The target was an anti-sigma factor antagonist from Bacillota, with the sequence: MELKFLKRNRTLIITIDGEIDHHTCEILRGETERALEKMGGKNIVFRMGGVSFMDSSGIGAMIGRYKDIQRLGGKIAIAEANDRVGQIFLLSAMQSLIPSFPNIDLALEYVEGGKE

The starting design was a 67-residue minibinder: SVEELMRFFKKFQKQVAKEFDKKERKKPFKKMRKGQKKYLRENGLEGYEEELDDMFEEVDEEAEANE

Folding the sequences together gives this model.
């Protein structure tokens, strides 16, 4: 699993490539926490186009990031998830907390356009 | 198999219960139950909805005991 971090305006964009499982989700949690502290930001967008697989451990990691962003008064979204990852979000009810968008521009519009 | 599906659903339930205490998980659990029941219905597995409800209660009780 590889991670890239970019900040645009008030949004931390996290590009994930590979598989999200119980091991890699701990790396994701730790690196995301460090990036928020170091780079700042109010919002998170996960760019998921390179994610081929995600298990239930990945859902837990995403909930943790949702709670972090809620405490900051921001918004969180995912972008470019494939059908398999999208179904996992549906079955875990995560779409009500973390909306999914077909591309990065729509996700950025959502997180940057909203208030509180 | 249906057994694998139900174990898969339970894993999601446990992850939500791990991240939210009893009060906080009321809304996520309600939404999750609705979505998982819808999936069962769409796949002709309506007969497992009662077992699904029992699983939510079991997970909720186990999580509460650890809080």
């Amino acid at each position: 699993m590889e991670l890239k971090f970019l900040k645009r305006n008030r949004t931390l964009i996290i590009t994930i490539d590979g598989e999200i499982d119980h091991h890699t989700c701990e790396i994701l949690r730790g690196e995301t926490e460090r990036a928020l502290e170091k780079m700042g930001g109010k919002n998170i967008v996960f760019r998921m186009g390179g994610v081929s697989f995600m298990d239930s451990s990945g859902i837990g990691a995403m909930i943790g990031r949702y709670k972090d962003i809620q405490r900051l008064g921001g918004k969180i979204a995912i972008a470019e998830a494939n059908d398999r990852v999208g179904q996992i979000f549906l079955l875990s009810a995560m779409q009500s907390l973390i909306p999914s968008f077909p591309n990065i521009d729509l996700a950025l519009e959502y997180v940057e356009g909203g208030k509180e | 198999s249906v057994e694998e599906l139900m174990r898969f659903f339970k894993k999601f339930q446990k992850q939500v219960a791990k991240e939210f205490d009893k009060k906080e998980r009321k809304k996520p659990f309600k939404k999750m139950r609705k979505g998982q029941k819808k999936y069962l219905r769409e796949n002709g597995l309506e007969g497992y909805e009662e077992e699904l409800d029992d699983m939510f209660e079991e997970v909720d009780e186990e999580a509460e005991a650890n809080e």

The site was a largely helical face of the target, with S56, I59, G60, I63 and K67 along one side and the stretch from I88 to L97, including L91 and S92, along the other. It mixed aliphatic side chains with small residues. The binder's first helix presented F8, F9, F12, Q15, V16 and E19, the following loop added F20, and the second helix supplied K31, M32, Q36 and Y39. All structures and effects on binding here were computed, so they are plausible estimates rather than measurements.

Versus the running best, at this point the starting design, the F9I and Q36I mutant was predicted to bind about equally well. I9 only grazed target L91, against which F9 had rested, and I36 exchanged a hydrogen bond to the L91 backbone for contact with target A93. Binder L5 also reached L91, perhaps compensating. Neither replacement was kept.

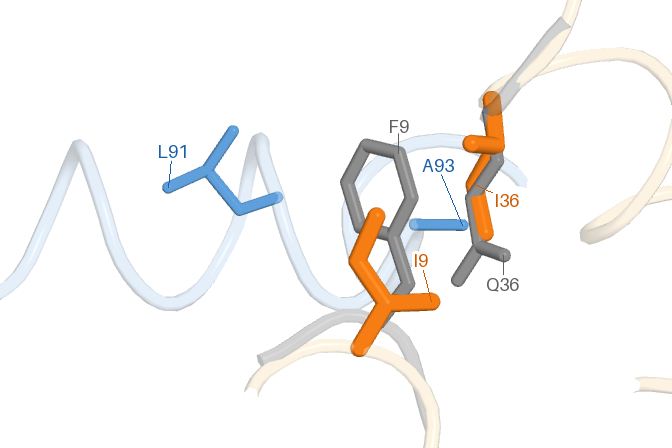
F9I and Q36I near target L91 and A93, with the old binder laid onto the new pose, old side chains gray, new ones orange and target residues blue. These views use one predicted model apiece and draw its polar contacts as dashes; a bond that most other predictions lack is treated as absent in the text.

With K31W in place, the binder appeared to match the running best in predicted binding. The tryptophan lay against target S96 as the lysine had, so the large ring seemed to find little extra to grip. Binder Q36 lost its hydrogen bond, while binder E24 gained a salt bridge to target K67. K31 stayed.

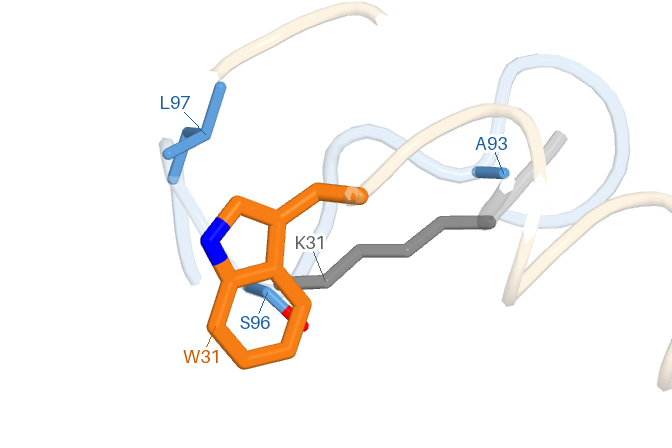
K31W beside target A93, S96 and L97.

In the calculations, E19I with K31F appeared to be neutral. I19 gave up the salt bridge to target R29 but added target G60 and G64, retaining its I63 contact and backbone hydrogen bond to K67. F31 reached target L97 as well as S96. New packing may have balanced the polar losses, and the pair was set aside.

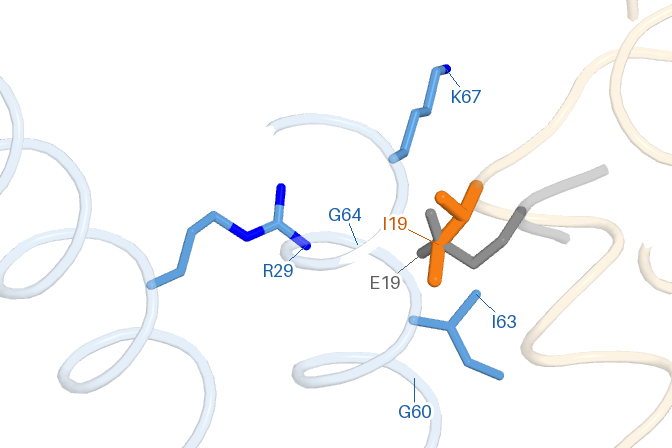
E19I with target R29, G60, I63, G64 and K67.

Against the running best, F20D was predicted to bind far worse. The phenylalanine had covered target I63 and K67, and the mutant could not be placed reliably. A short carboxylate is costly to bury against isoleucine, which probably outweighed any attraction to the lysine.

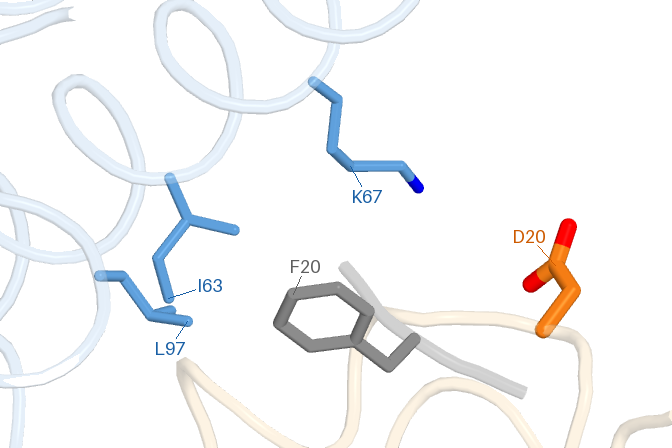
F20D laid onto the earlier pose, near target I63, K67 and L97.

With F20N and Q36E, the binder was expected to fall far short of the running best. No convincing complex emerged. N20 removed the ring from target I63 and K67, and E36 lacked the amide that had donated a hydrogen bond to the target L91 backbone. Either loss could have been responsible.

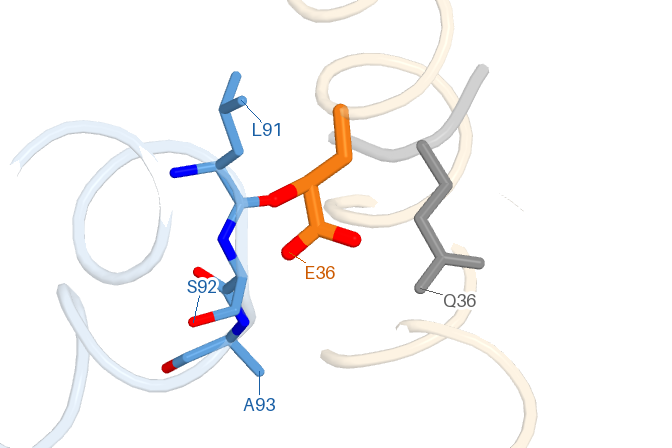
Q36E beside target L91, S92 and A93.

As modelled, Y39H appeared to leave binding about unchanged. Tyrosine had leaned on target L91, which the smaller histidine hardly reached. Binder F9 also left L91, but new contacts, including binder M32 with target M94, may have made up the difference. Y39 was retained.

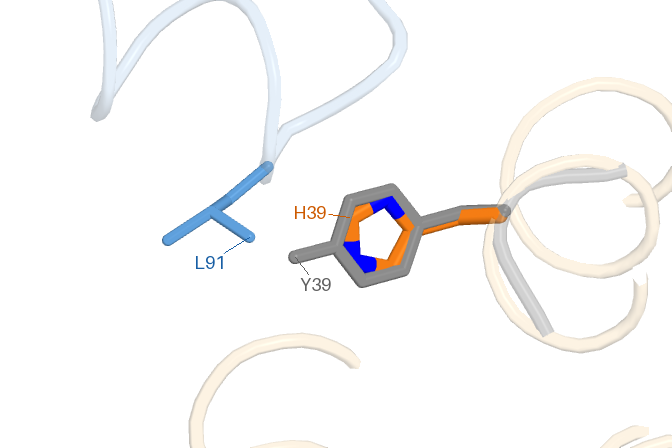
Y39H and target L91, with the old binder superposed on the new pose.

Versus the running best, P28M was predicted to bind far better. Proline, in the binder's second helix, had only brushed target A93, whereas methionine settled against both A93 and L97. The long, flexible side chain plausibly covered an underused hydrophobic patch, and removing proline may also have helped the helix. This mutant became the running best.

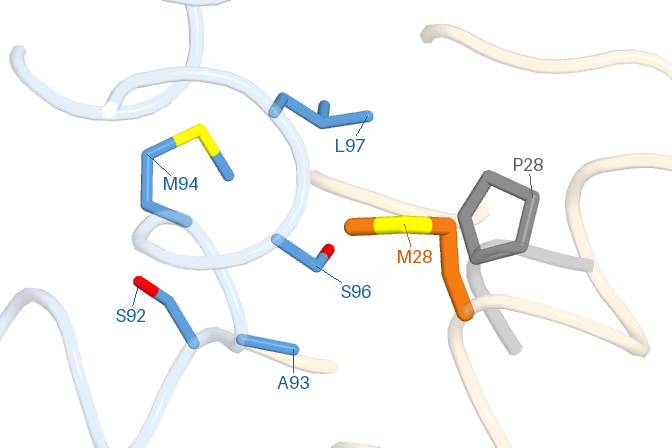
P28M among target S92, A93, M94, S96 and L97.

With Q15E and M28I in place, the modelled binder badly underperformed the running best. E15 held target S56 but lost G60, and I28 held target L97 but lost A93. Branched isoleucine may have lacked methionine's reach, and a charge at position 15 may have been hard to accommodate, but their effects could not be separated.

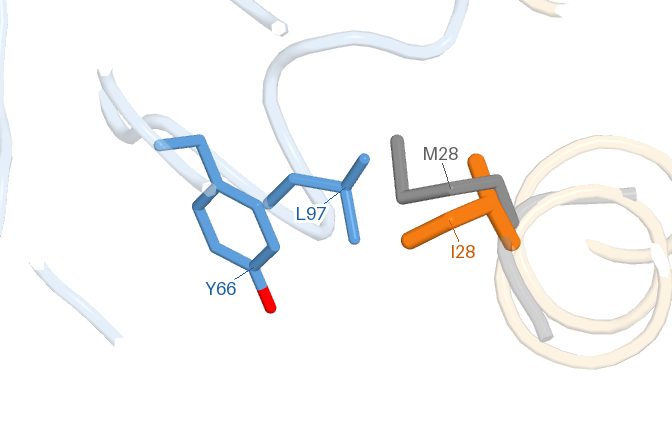
M28I near target Y66 and L97, with the old binder laid onto the new pose.

By prediction, F9L with V16F severely compromised binding. L9 still met target L91, and F16 pressed on target I63, which valine had only skimmed. These contacts did not explain the drop, and the pair was discarded.

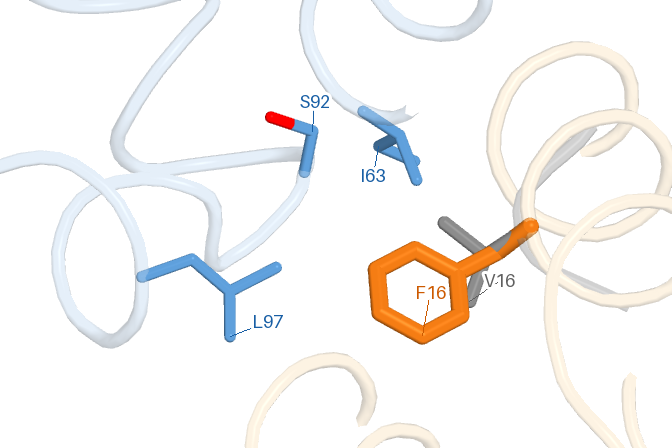
V16F facing target I63, S92 and L97.

Compared with the running best, Q36M was computed to bind far worse. Glutamine had both lain against target L91 and hydrogen-bonded to its backbone, and methionine gave no dependable pose. Losing that bond may have mattered, although the starting design had tolerated isoleucine here alongside F9I, so it was not an absolute requirement.

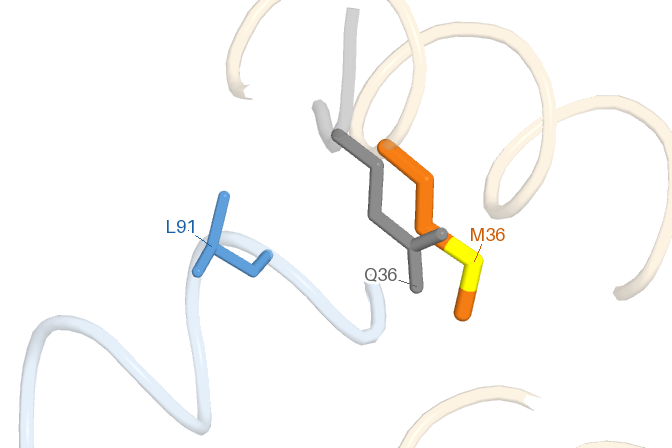
Q36M next to target L91.

Carrying M32E, the binder was predicted to trail the running best by a wide margin. Methionine had sat against target S92, and the mutant had no well-defined placement. The likely cost was stripping water from a carboxylate with no positive partner.

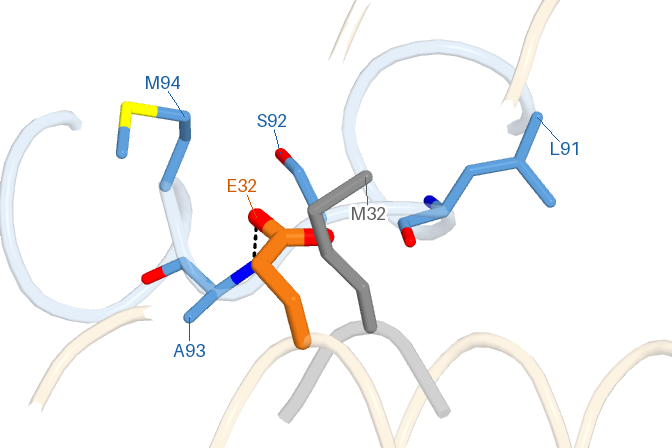
M32E with target L91, S92, A93 and M94.

In the calculations, Q36T appeared to weaken binding greatly. Again there was no trustworthy complex. Threonine can donate a hydrogen bond, but it was probably too short to reach the target L91 backbone as glutamine had. Polarity alone did not seem sufficient.

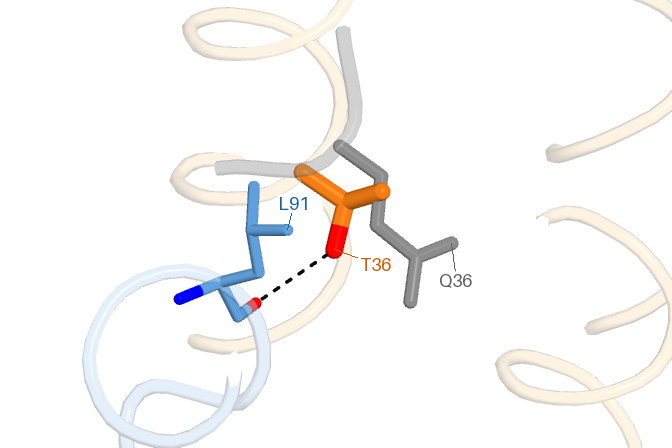
Q36T next to target L91.

Versus the running best, K31L with M32S was predicted to bind far worse. The original side chains had touched target S96 and S92, respectively, and the mutant's position was uncertain. Since position 31 had accepted other hydrophobic residues, shortening M32 was the likelier cause, though it was not tested alone.

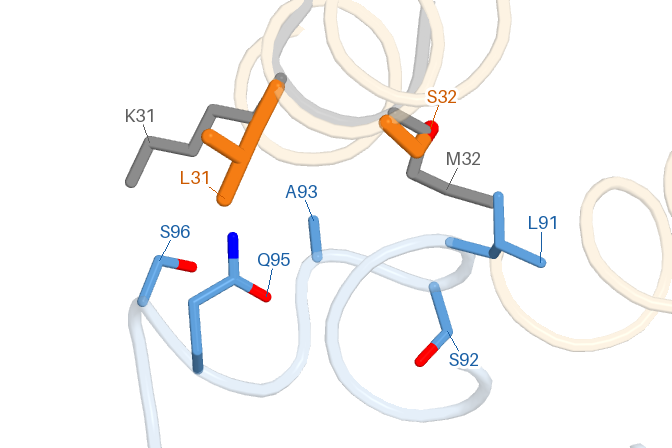
K31L and M32S laid onto the earlier pose, near target L91, S92, A93, Q95 and S96.

With K11G and G35A in place, the binder was predicted to outbind the running best. Position 11 remained marginal to target S56. Glycine 35 of the binder had scarcely met target L91, whereas alanine rested on target L90, and binder F8 and F12 picked up target F53 and L91, respectively. Alanine's methyl group and helical preference offered a plausible explanation, but neither replacement was isolated. Both were carried forward.

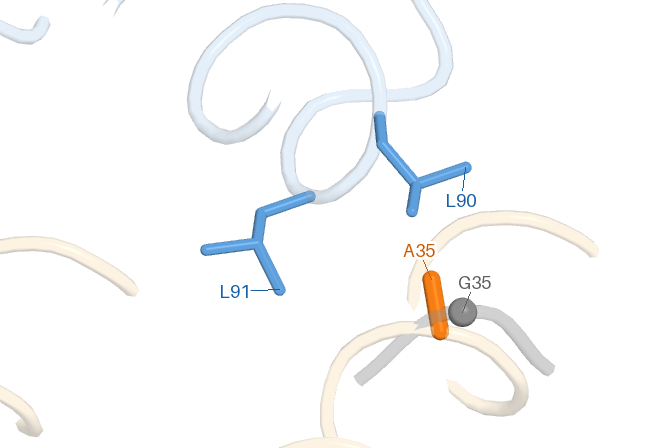
G35A beside target L90 and L91.

As modelled, Q15H with M32F appeared to impair binding severely. Q15 had fitted against target S56 and G60, and M32 against target S92, but the mutant yielded no reliable arrangement. Rigid rings may have fitted poorly where flexible chains had approached these small residues, at either position or both.

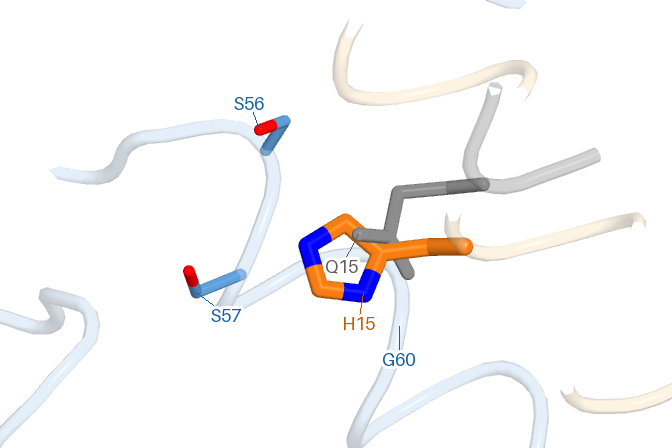
Q15H near target S56, S57 and G60.

Relative to the running best, F12L with E19H was predicted to bind better. L12 kept target S56, I59, L91 and S92 while releasing I88, which binder F8 took up in place of target F53. H19 lost a salt bridge to target K67, but preserved the backbone hydrogen bond and the I63 contact and added target G60. The first helix may have seated more comfortably, through either replacement. Both entered the running best.

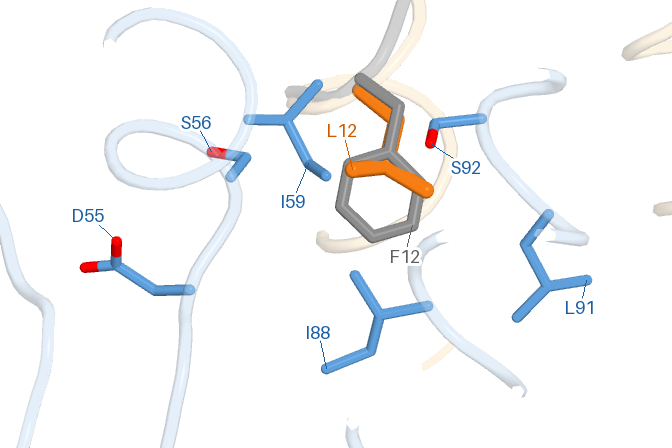
F12L among target D55, S56, I59, I88, L91 and S92.

With M32R, the binder's predicted affinity fell far below that of the running best. Arginine still touched target S92, but binder M28 lost target A93 and L97, and binder K31 also lost A93. Accommodating the long, charged side chain seemed to disturb the neighboring packing.

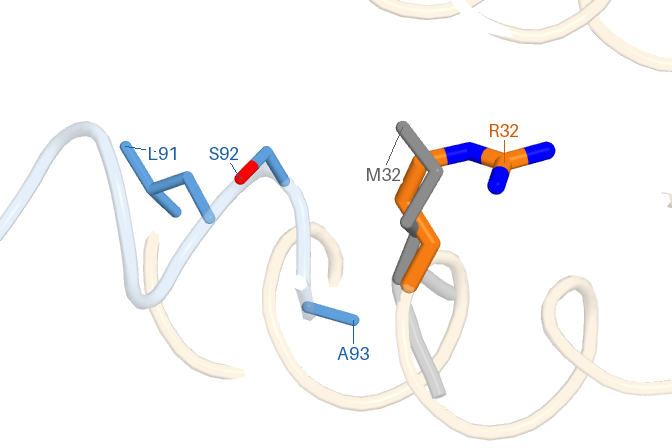
M32R beside target L91, S92 and A93.

In the predictions, F8S appeared to be neutral. The ring had covered target D55, S56 and I88, while serine made no lasting contact. Binder L12 now reached I88, which may have made the ring dispensable. The running best kept F8.

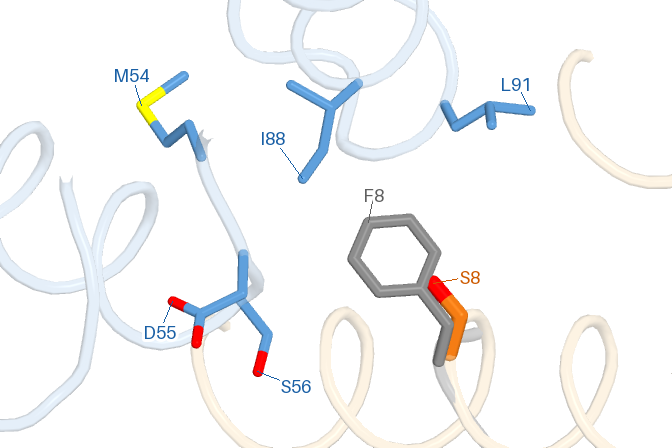
F8S with target M54, D55, S56, I88 and L91.

Versus the running best, F9Y was predicted to bind worse. Both rings lay on target L91, so the contacts gave no clear reason, although a hydroxyl may have been unwelcome in nonpolar surroundings. F9 stayed.

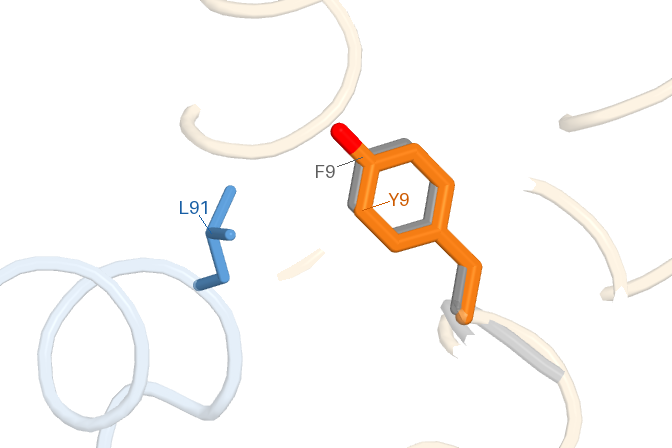
F9Y next to target L91.

The best design overall carried K11G, F12L, E19H, P28M and G35A. It was predicted to bind far better than the start, with a confidently modelled interface, and its sequence was: SVEELMRFFKGLQKQVAKHFDKKERKKMFKKMRKAQKKYLRENGLEGYEEELDDMFEEVDEEAEANE

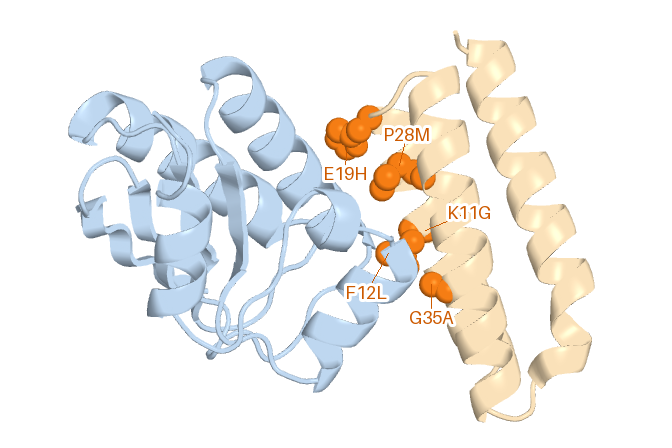
The final complex, with the target pale blue, the binder pale orange and side chains differing from the start as orange spheres.

Taken together, the predictions favored a binder that covered the target's aliphatic patches with well-fitted, mostly uncharged side chains. The clearest preference was methionine at binder position 28, spanning target A93 and L97. They also favored retaining M32 against target S92, F20 over target I63 and L97, and, at least once M28 was present, Q36 at the target L91 backbone. Binder F9 and Y39 completed the packing around L91, and Q15 lay over target S56 and G60, though it was never replaced alone. Alanine at 35, leucine at 12 and histidine at 19 suited the site, with support only from the pairs K11G with G35A and F12L with E19H. Binder positions 8, 31 and 39 were more forgiving.

The predictions argued against either charge at binder position 32, small polar residues at 20, methionine or threonine at 36, and tyrosine at 9. Extra bulk was no dependable gain: the ring at 31 changed little, and the pairs that put phenylalanine at 16 or 32 were both expected to bind far worse.